# Shaping a minibinder for an AsnC-type protein

The target is an HTH asnC-type domain-containing protein from Pseudomonadota.

Target sequence: MNAEKPHKQALSRRVSSTPPFTYNQAMETPLDPFDRKILEFVQRDCQVNAEVIAEAVGLSASAVQRRLRRLRAEKVITAEVAIVDPQVVGQRMQFIAGIELKDNYEALPRIRAWVQKEPEVQQLFYVTGAVDLVMVILSKSVKEYDALSARLMAEVPQVIRMTTNVVIDAMKSDLYVPVDE

The site combines a helix, an exposed strand edge and nearby loops. A 69-residue minibinder meets it with its first helix, its second strand and the loop after that strand.

Starting binder sequence: MSDSKIYEFTPDELEELVKKLKEIHASAENEDDIPKINPVLEFDREGVKITVEAAPEDYFDVEEILKKR

Here is the predicted structure of the unmutated complex.
């Protein structure tokens, strides 16, 4: 292998600049119509019995199970989680914040690290437009949101301003992804 | 331009306003019954400021909350 040694030299090299996934990365997992129908079912109820799906789409239960295994293994199905009603577990308030940054290059890694430690933050997006980030927060109260904002301002000096809207009615909060062509 | 007022709120006052707005939105049968009250929370290095903008037809609802001071 490095059997030679010479070799100190030449064998150490950078990974190729050409991605190993050129075309296929753009088309990584072509879905067929059965896969798409299975995804419709499991996005509505990930506990659905494979036999129920099989009868609906015209496959055997074993064929559905094999397709589900592949869809999970290939990360087409990236997670299977329960979705909780925020009204039932305390009257959670929802906030949407636009965040202005200076020095985005330095700020973004700190914000990425900070947000992983903050369970109240549901989503964080780096966006185009007048602000740099949009953050979606579920918090028990305005006071707790204020405390979260203070923690962010303390940990990320590059945050200039946060402008926050309070959600009055979450008219649609769906994670469903349309899968039809 | 439209006539509106901007009020400064405390966190507790904002929570009360939000509860009322949620109740109104849940029970409203048409858009004219929904108040035009716009609460915003702004945070910068100098602190937090909670402002509530309201149209004239909604001043009463906002000012009732502030009377509890």
């Amino acid at each position: 292998m490095n059997a030679e040694k010479p070799h100190k030299q030449a064998l150490s090299r950078r990974v190729s600049s050409t991605p190993p996934f050129t075309y296929n990365q753009a088309m990584e997992t072509p879905l067929d119509p059965f896969d798409r129908k299975i995804l419709e079912f499991v996005q509505r109820d990930c506990q659905v019995n494979a036999e129920v799906i099989a009868e609906a789409v015209g496959l055997s239960a074993s064929a559905v199970q094999r397709r589900l295994r592949r869809l999970r293994a290939e990360k087409v199905i990236t997670a299977e989680v329960a979705i909780v009603d925020p009204q039932v577990v305390g009257q959670r308030m929802q906030f949407i914040a636009g965040i202005e940054l200076k020095d985005n290059y330095e700020a973004l890694p700190r914000i990425r690290a900070w947000v992983q430690k903050e369970p109240e933050v549901q989503q964080l997006f780096y966006v185009t437009g007048a602000v740099d980030l949009v953050m979606v927060i579920l918090s028990k109260s305005v006071k707790e949101y204020d405390a979260l904002s203070a923690r962010l301002m303390a940990e990320v000096p590059q945050v200039i301003r946060m402008t926050t809207n309070v959600v009055i009615d979450a008219m649609k909060s769906d994670l469903y992804v349309p899968v039809d062509e | 331009m439209s006539d509106s007022k901007i009020y400064e709120f405390t966190p507790d006052e904002l929570e009360e306003l939000v509860k009322k707005l949620k109740e109104i939105h849940a029970s409203a049968e048409n858009e004219d019954d929904i108040p035009k009250i716009n609460p915003v929370l702004e945070f910068d290095r100098e602190g937090v400021k909670i402002t509530v903008e309201a149209a004239p037809e909604d001043y009463f609802d906002v000012e009732e909350i502030l009377k509890k001071r």

Every structure and binding outcome here comes from prediction, and none has been measured. Each variant makes one substitution in the working design, meaning the best binder so far, and is compared with it.

## The strand edge and the neighboring helix

What does D44E do in the binder's second strand?

Prediction: Binding is reduced. Asp44 only grazes target Met153 and Ile160, yet with glutamate the binder cannot be placed reliably. Such sparse contacts do not explain the loss.

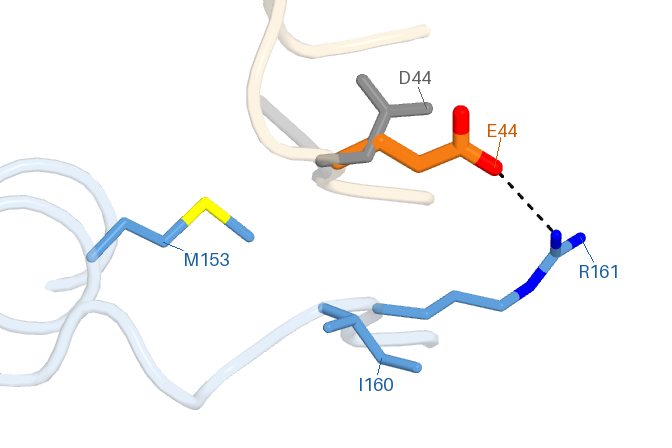
D44E, with the old side chain in gray, the new one in orange, and target Met153, Ile160 and Arg161 in blue. Here and below, any dashes link polar atoms that lie close in one sampled model; only those that persist from model to model count as bonds in the text.

How does V18H fare in the binder's first helix?

Prediction: Binding is unchanged, so valine stays. Histidine rests against target Met93 and Val166 as valine does, and adds a hydrogen bond to the backbone of target Val167 without evident benefit.

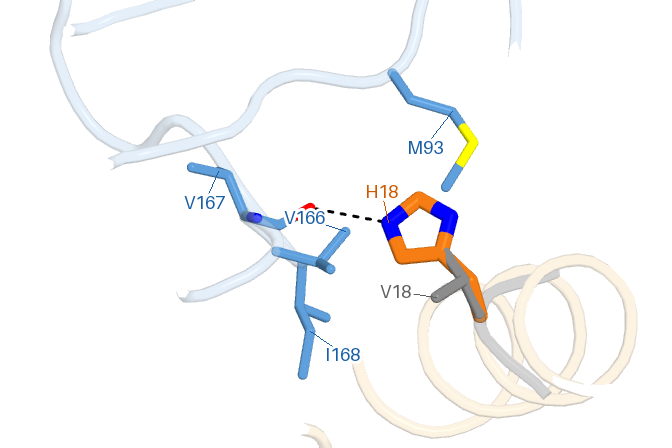
V18H beside target Met93, Val166, Val167 and Ile168.

What follows from E42I in the binder's second strand?

Prediction: Binding is improved, and E42I enters the working design. Glutamate merely brushes target Arg161, Met162 and Thr163, whereas isoleucine packs against Arg161. Its branched, nonpolar side chain favors strand geometry and may suit the hydrocarbon stem of that arginine.

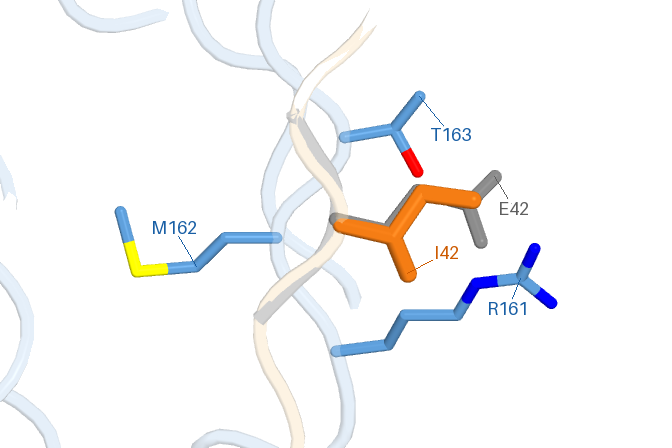
E42I with target Arg161, Met162 and Thr163.

What happens with R45K in the binder's loop?

Prediction: The substitution is harmful. Arg45 hydrogen-bonds to the target backbone at Met153, Val156, Pro157 and Val159, while the lysine variant has no dependable docked position. Positive charge alone seems insufficient, perhaps because lysine lacks arginine's broad array of hydrogen-bond donors.

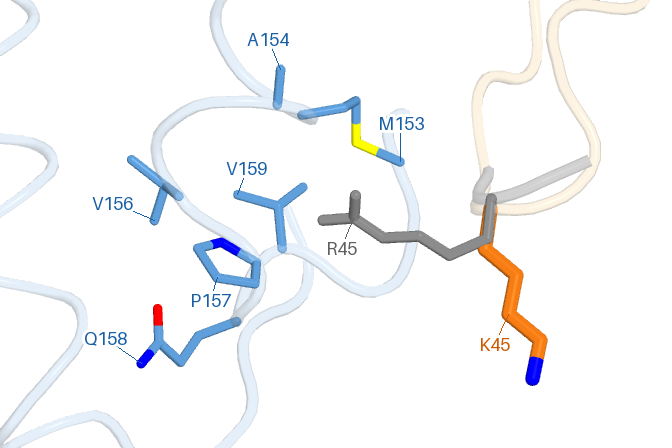
R45K near target Met153, Val156, Pro157 and Val159.

Back on the binder's second strand, what does L41I do?

Prediction: It is helpful and is carried forward. The backbone hydrogen bond with target Thr164 and the packing on target Tyr145 persist, while other packing shifts from Thr164 to target Phe95. Branching nearer the backbone may fit these aromatic residues better.

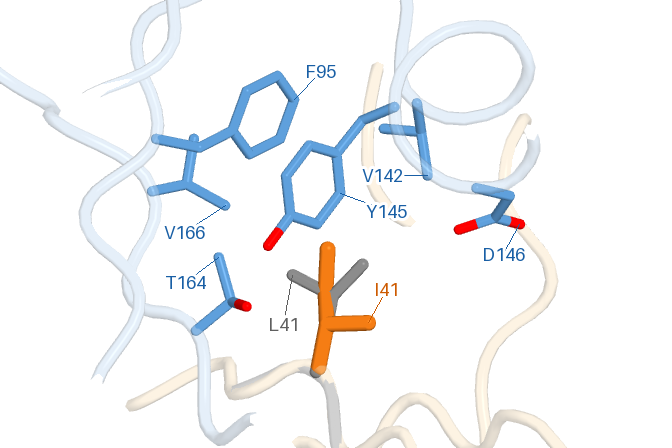
L41I among target Phe95, Tyr145 and Thr164.

How does the binder's loop respond to R45I?

Prediction: Binding is sharply reduced. In the current working design, Arg45 hydrogen-bonds to the backbone of target Pro157. Isoleucine's side chain cannot do so and only skims target Met153 and Ile160, which probably leaves the loop unanchored.

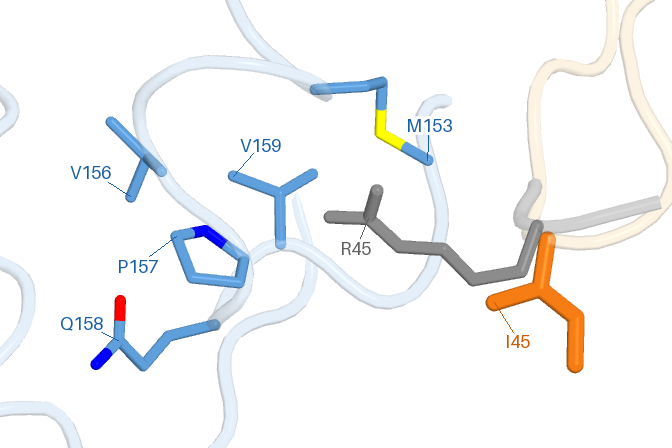
R45I beside target Met153, Pro157 and Val159.

And what of the polar substitution R45N?

Prediction: Binding is reduced. Asparagine loses the bond to target Pro157 and scarcely reaches target Ile160, suggesting that it is too short. Binder Phe43 and Asp44 gain packing on target Met153 and Arg161, respectively, while binder Ile42 loses its hold on Arg161.

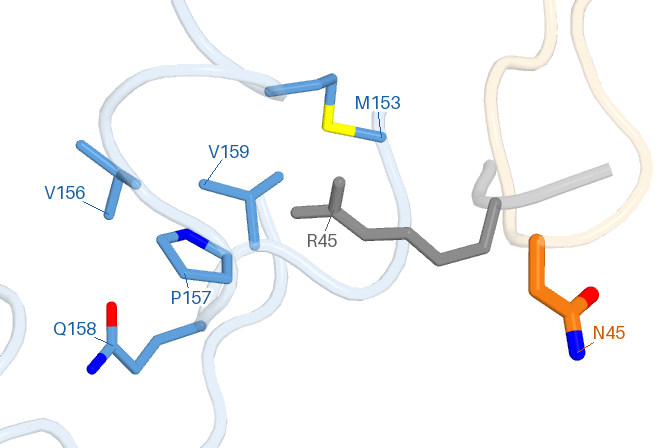
R45N with target Met153, Pro157 and Val159.

What is the effect of I42V in the binder's second strand?

Prediction: It is harmless, and the working design keeps isoleucine. Valine also lies against target Arg161, so a smaller branched, nonpolar side chain appears sufficient.

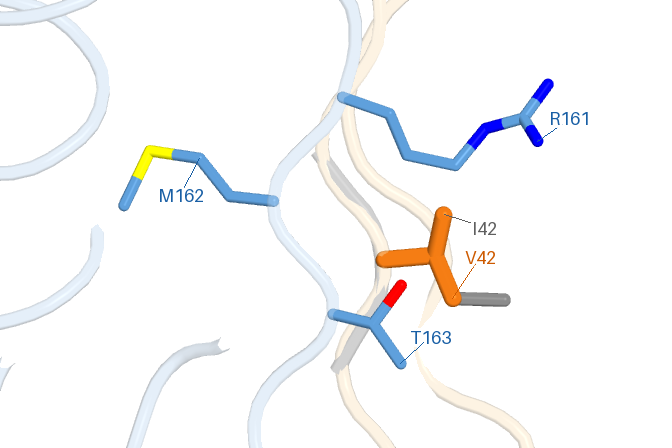
I42V next to target Arg161, Met162 and Thr163.

## Along the binder's first helix

What does H25N do in this helix?

Prediction: Binding is unchanged, and histidine stays. Asparagine preserves the packing on target Ile168 and adds a hydrogen bond to target Asp169. That bond may do little more than replace bonds to water.

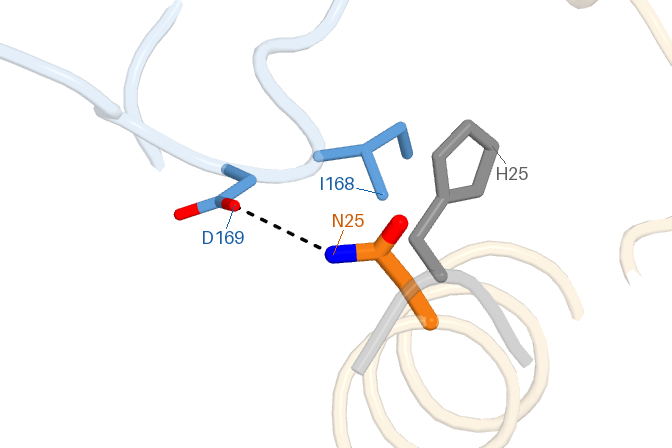
H25N beside target Ile168 and Asp169.

How does the binder fare with L14K?

Prediction: The substitution is very harmful. Leu14 sits against target Val142, and with lysine no trustworthy arrangement of the complex emerges. The likely cause is the cost of bringing a charge into a nonpolar contact.

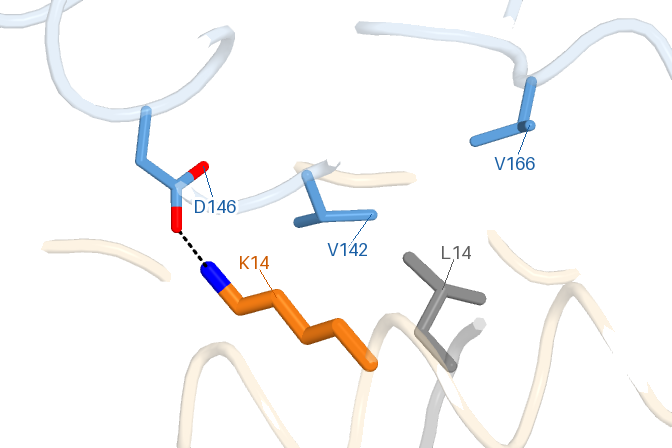
L14K near target Val142, Asp146 and Val166.

One position along, what comes of E15K?

Prediction: Binding is greatly reduced. Binder Glu15 packs against target Met93, Ser141 and Val142 and hydrogen-bonds to the Val142 backbone. Lysine makes only glancing contact with Met93 and Val142, plausibly because its side chain cannot accept a hydrogen bond from a backbone amide.

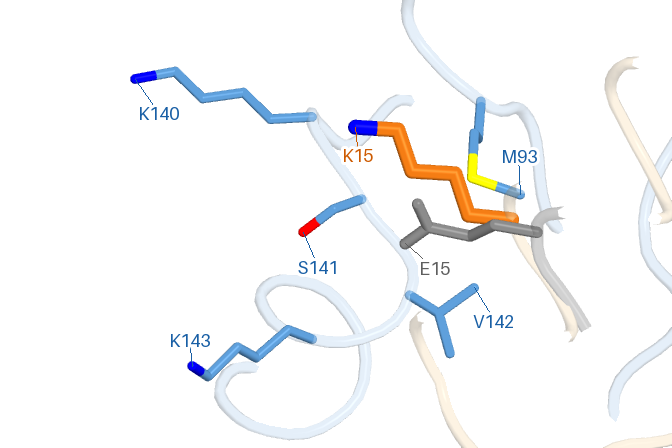
E15K with target Met93, Ser141 and Val142.

Near the start of the helix, what does D12P do?

Prediction: It is harmless, though not adopted. Binder Asp12 forms a salt bridge with target Lys143 in the starting design but hardly meets it in the working design. Proline makes no lasting target contact, and binder Pro11 loses its packing on Lys143. A helix's first turn often accommodates proline, which may explain the tolerance.

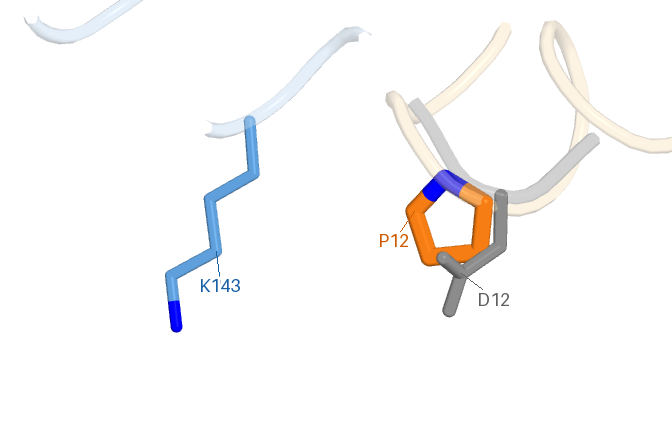
D12P and target Lys143.

What happens with L21P, further along?

Prediction: Binding is severely reduced. Leu21 leans on target Ile168, while proline has no stable partner. Binder Lys22 and His25 also leave Ile168, and binder Glu15 loses its bond to target Val142. New contacts, including binder Ile37 on Ile168, suggest that proline distorts the helix and shifts the binder.

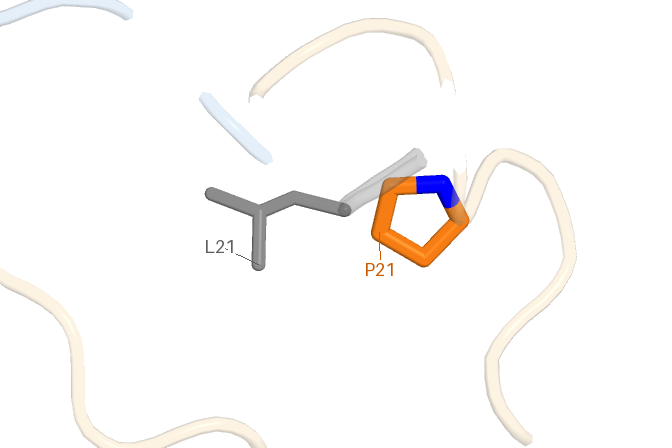
L21P, with the old binder laid onto the new pose and no target residue near enough to draw.

## The binder's second and third strands

How does I42S affect the second strand?

Prediction: It is harmful to binding. Serine gives up the packing on target Arg161 and only brushes target Met162. With isoleucine and valine ahead of serine, and isoleucine ahead of glutamate, this position seems to prefer a branched, nonpolar residue.

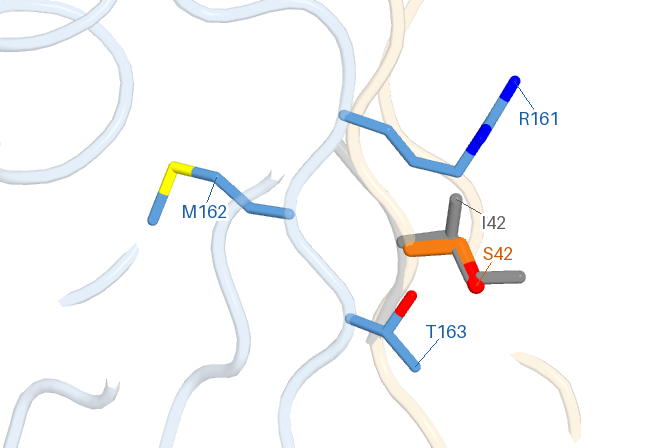
I42S beside target Arg161, Met162 and Thr163.

In the third strand, what does I50F do?

Prediction: Binding is unchanged, so isoleucine remains. Binder Ile50 scarcely reaches target Val142, whereas the larger phenylalanine packs on both Val142 and target Asp146. Added contact does not always improve predicted binding.

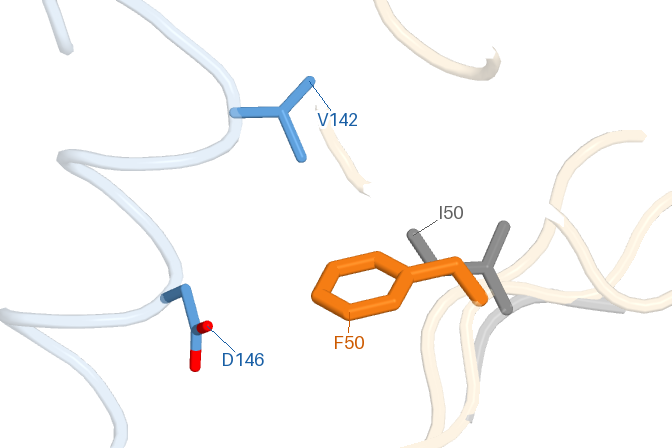
I50F with target Val142 and Asp146.

What results from D44V in the second strand?

Prediction: Binding is strongly reduced. Aspartate lightly touches target Met153, Ile160 and Arg161. Valine packs on Arg161, but binder Ile42 loses that contact. The exchange may contribute, though it hardly explains so large a loss.

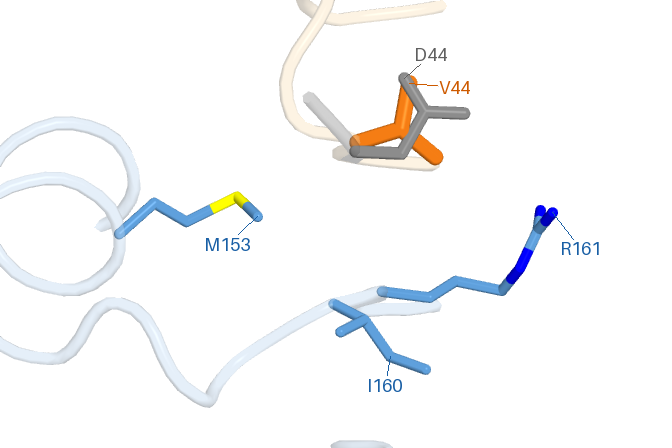
D44V near target Met153, Ile160 and Arg161.

How does V48R fare in the third strand?

Prediction: Binding is greatly improved, and V48R joins the working design. Valine hardly reaches target Asp146, while arginine packs against it and forms a salt bridge, probably the main gain. Binder Ile41 also regains packing on target Thr164, and binder Phe43 trades target Asp146 for Ala150 and Met153. The gain comes despite binder Pro11 leaving target Lys143 and binder Glu15 losing its bond to target Val142.

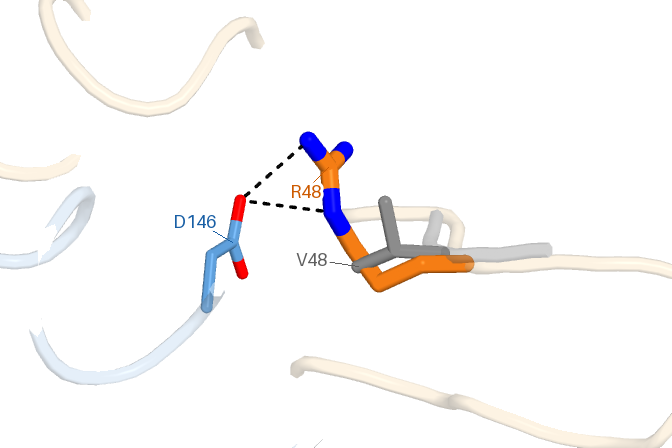
V48R and target Asp146.

With Arg48 in place, what does D44Y do in the binder?

Prediction: The substitution is harmful. Asp44 now packs on target Arg161, whereas tyrosine only skims target Met153 and Ile160. Binder Ile41 loses packing on target Thr164, and binder Arg45 loses its bond to target Val156. Since glutamate, valine and tyrosine all fall short, aspartate may help shape the adjoining loop.

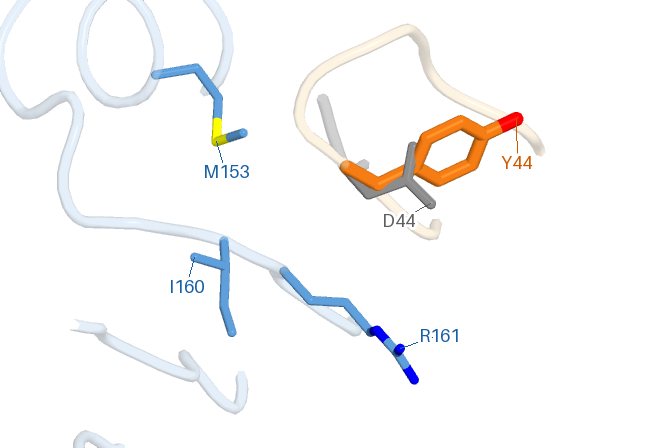
D44Y beside target Met153, Ile160 and Arg161.

## The whole interface

The best design combines E42I, L41I and V48R. Its predicted binding is greatly improved over the start, and its interface is modelled with confidence.

Final binder sequence: MSDSKIYEFTPDELEELVKKLKEIHASAENEDDIPKINPVIIFDREGRKITVEAAPEDYFDVEEILKKR

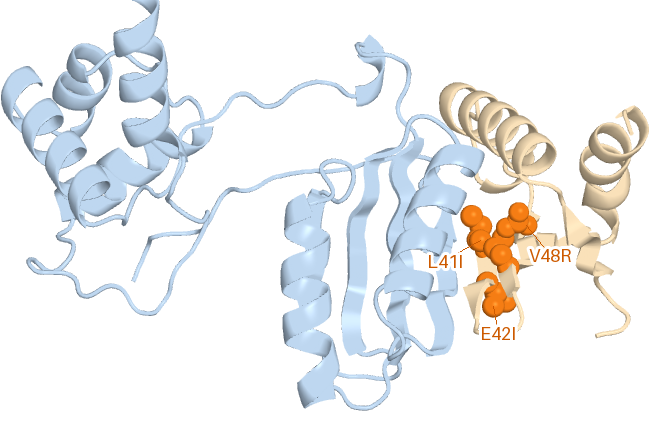
The final complex, with the target in pale blue, the binder in pale orange and the side chains that differ from the start as orange spheres.

The predictions favor a binder strand that pairs with the target's strand edge, with backbone bonds from binder Ile41 to target Thr164 and from binder Phe43 to target Met162. Isoleucine suits binder position 41, against target Phe95 and Tyr145, and either isoleucine or valine suits position 42, against target Arg161. Arginine is favored at binder position 45, where it reaches the target backbone around Pro157, and at position 48, where it pairs with target Asp146.

On the binder's helix, the predictions favor nonpolar Leu14 and Leu21 against target Val142 and Ile168, respectively, and Glu15 beside target Met93 and Ser141. Binder positions 12, 18, 25 and 50 tolerate the substitutions tried, without benefit. The changes to avoid in the binder, as modelled, are lysine at 14 or 15, proline at 21, serine or a return to glutamate at 42, and replacement of Asp44 or Arg45.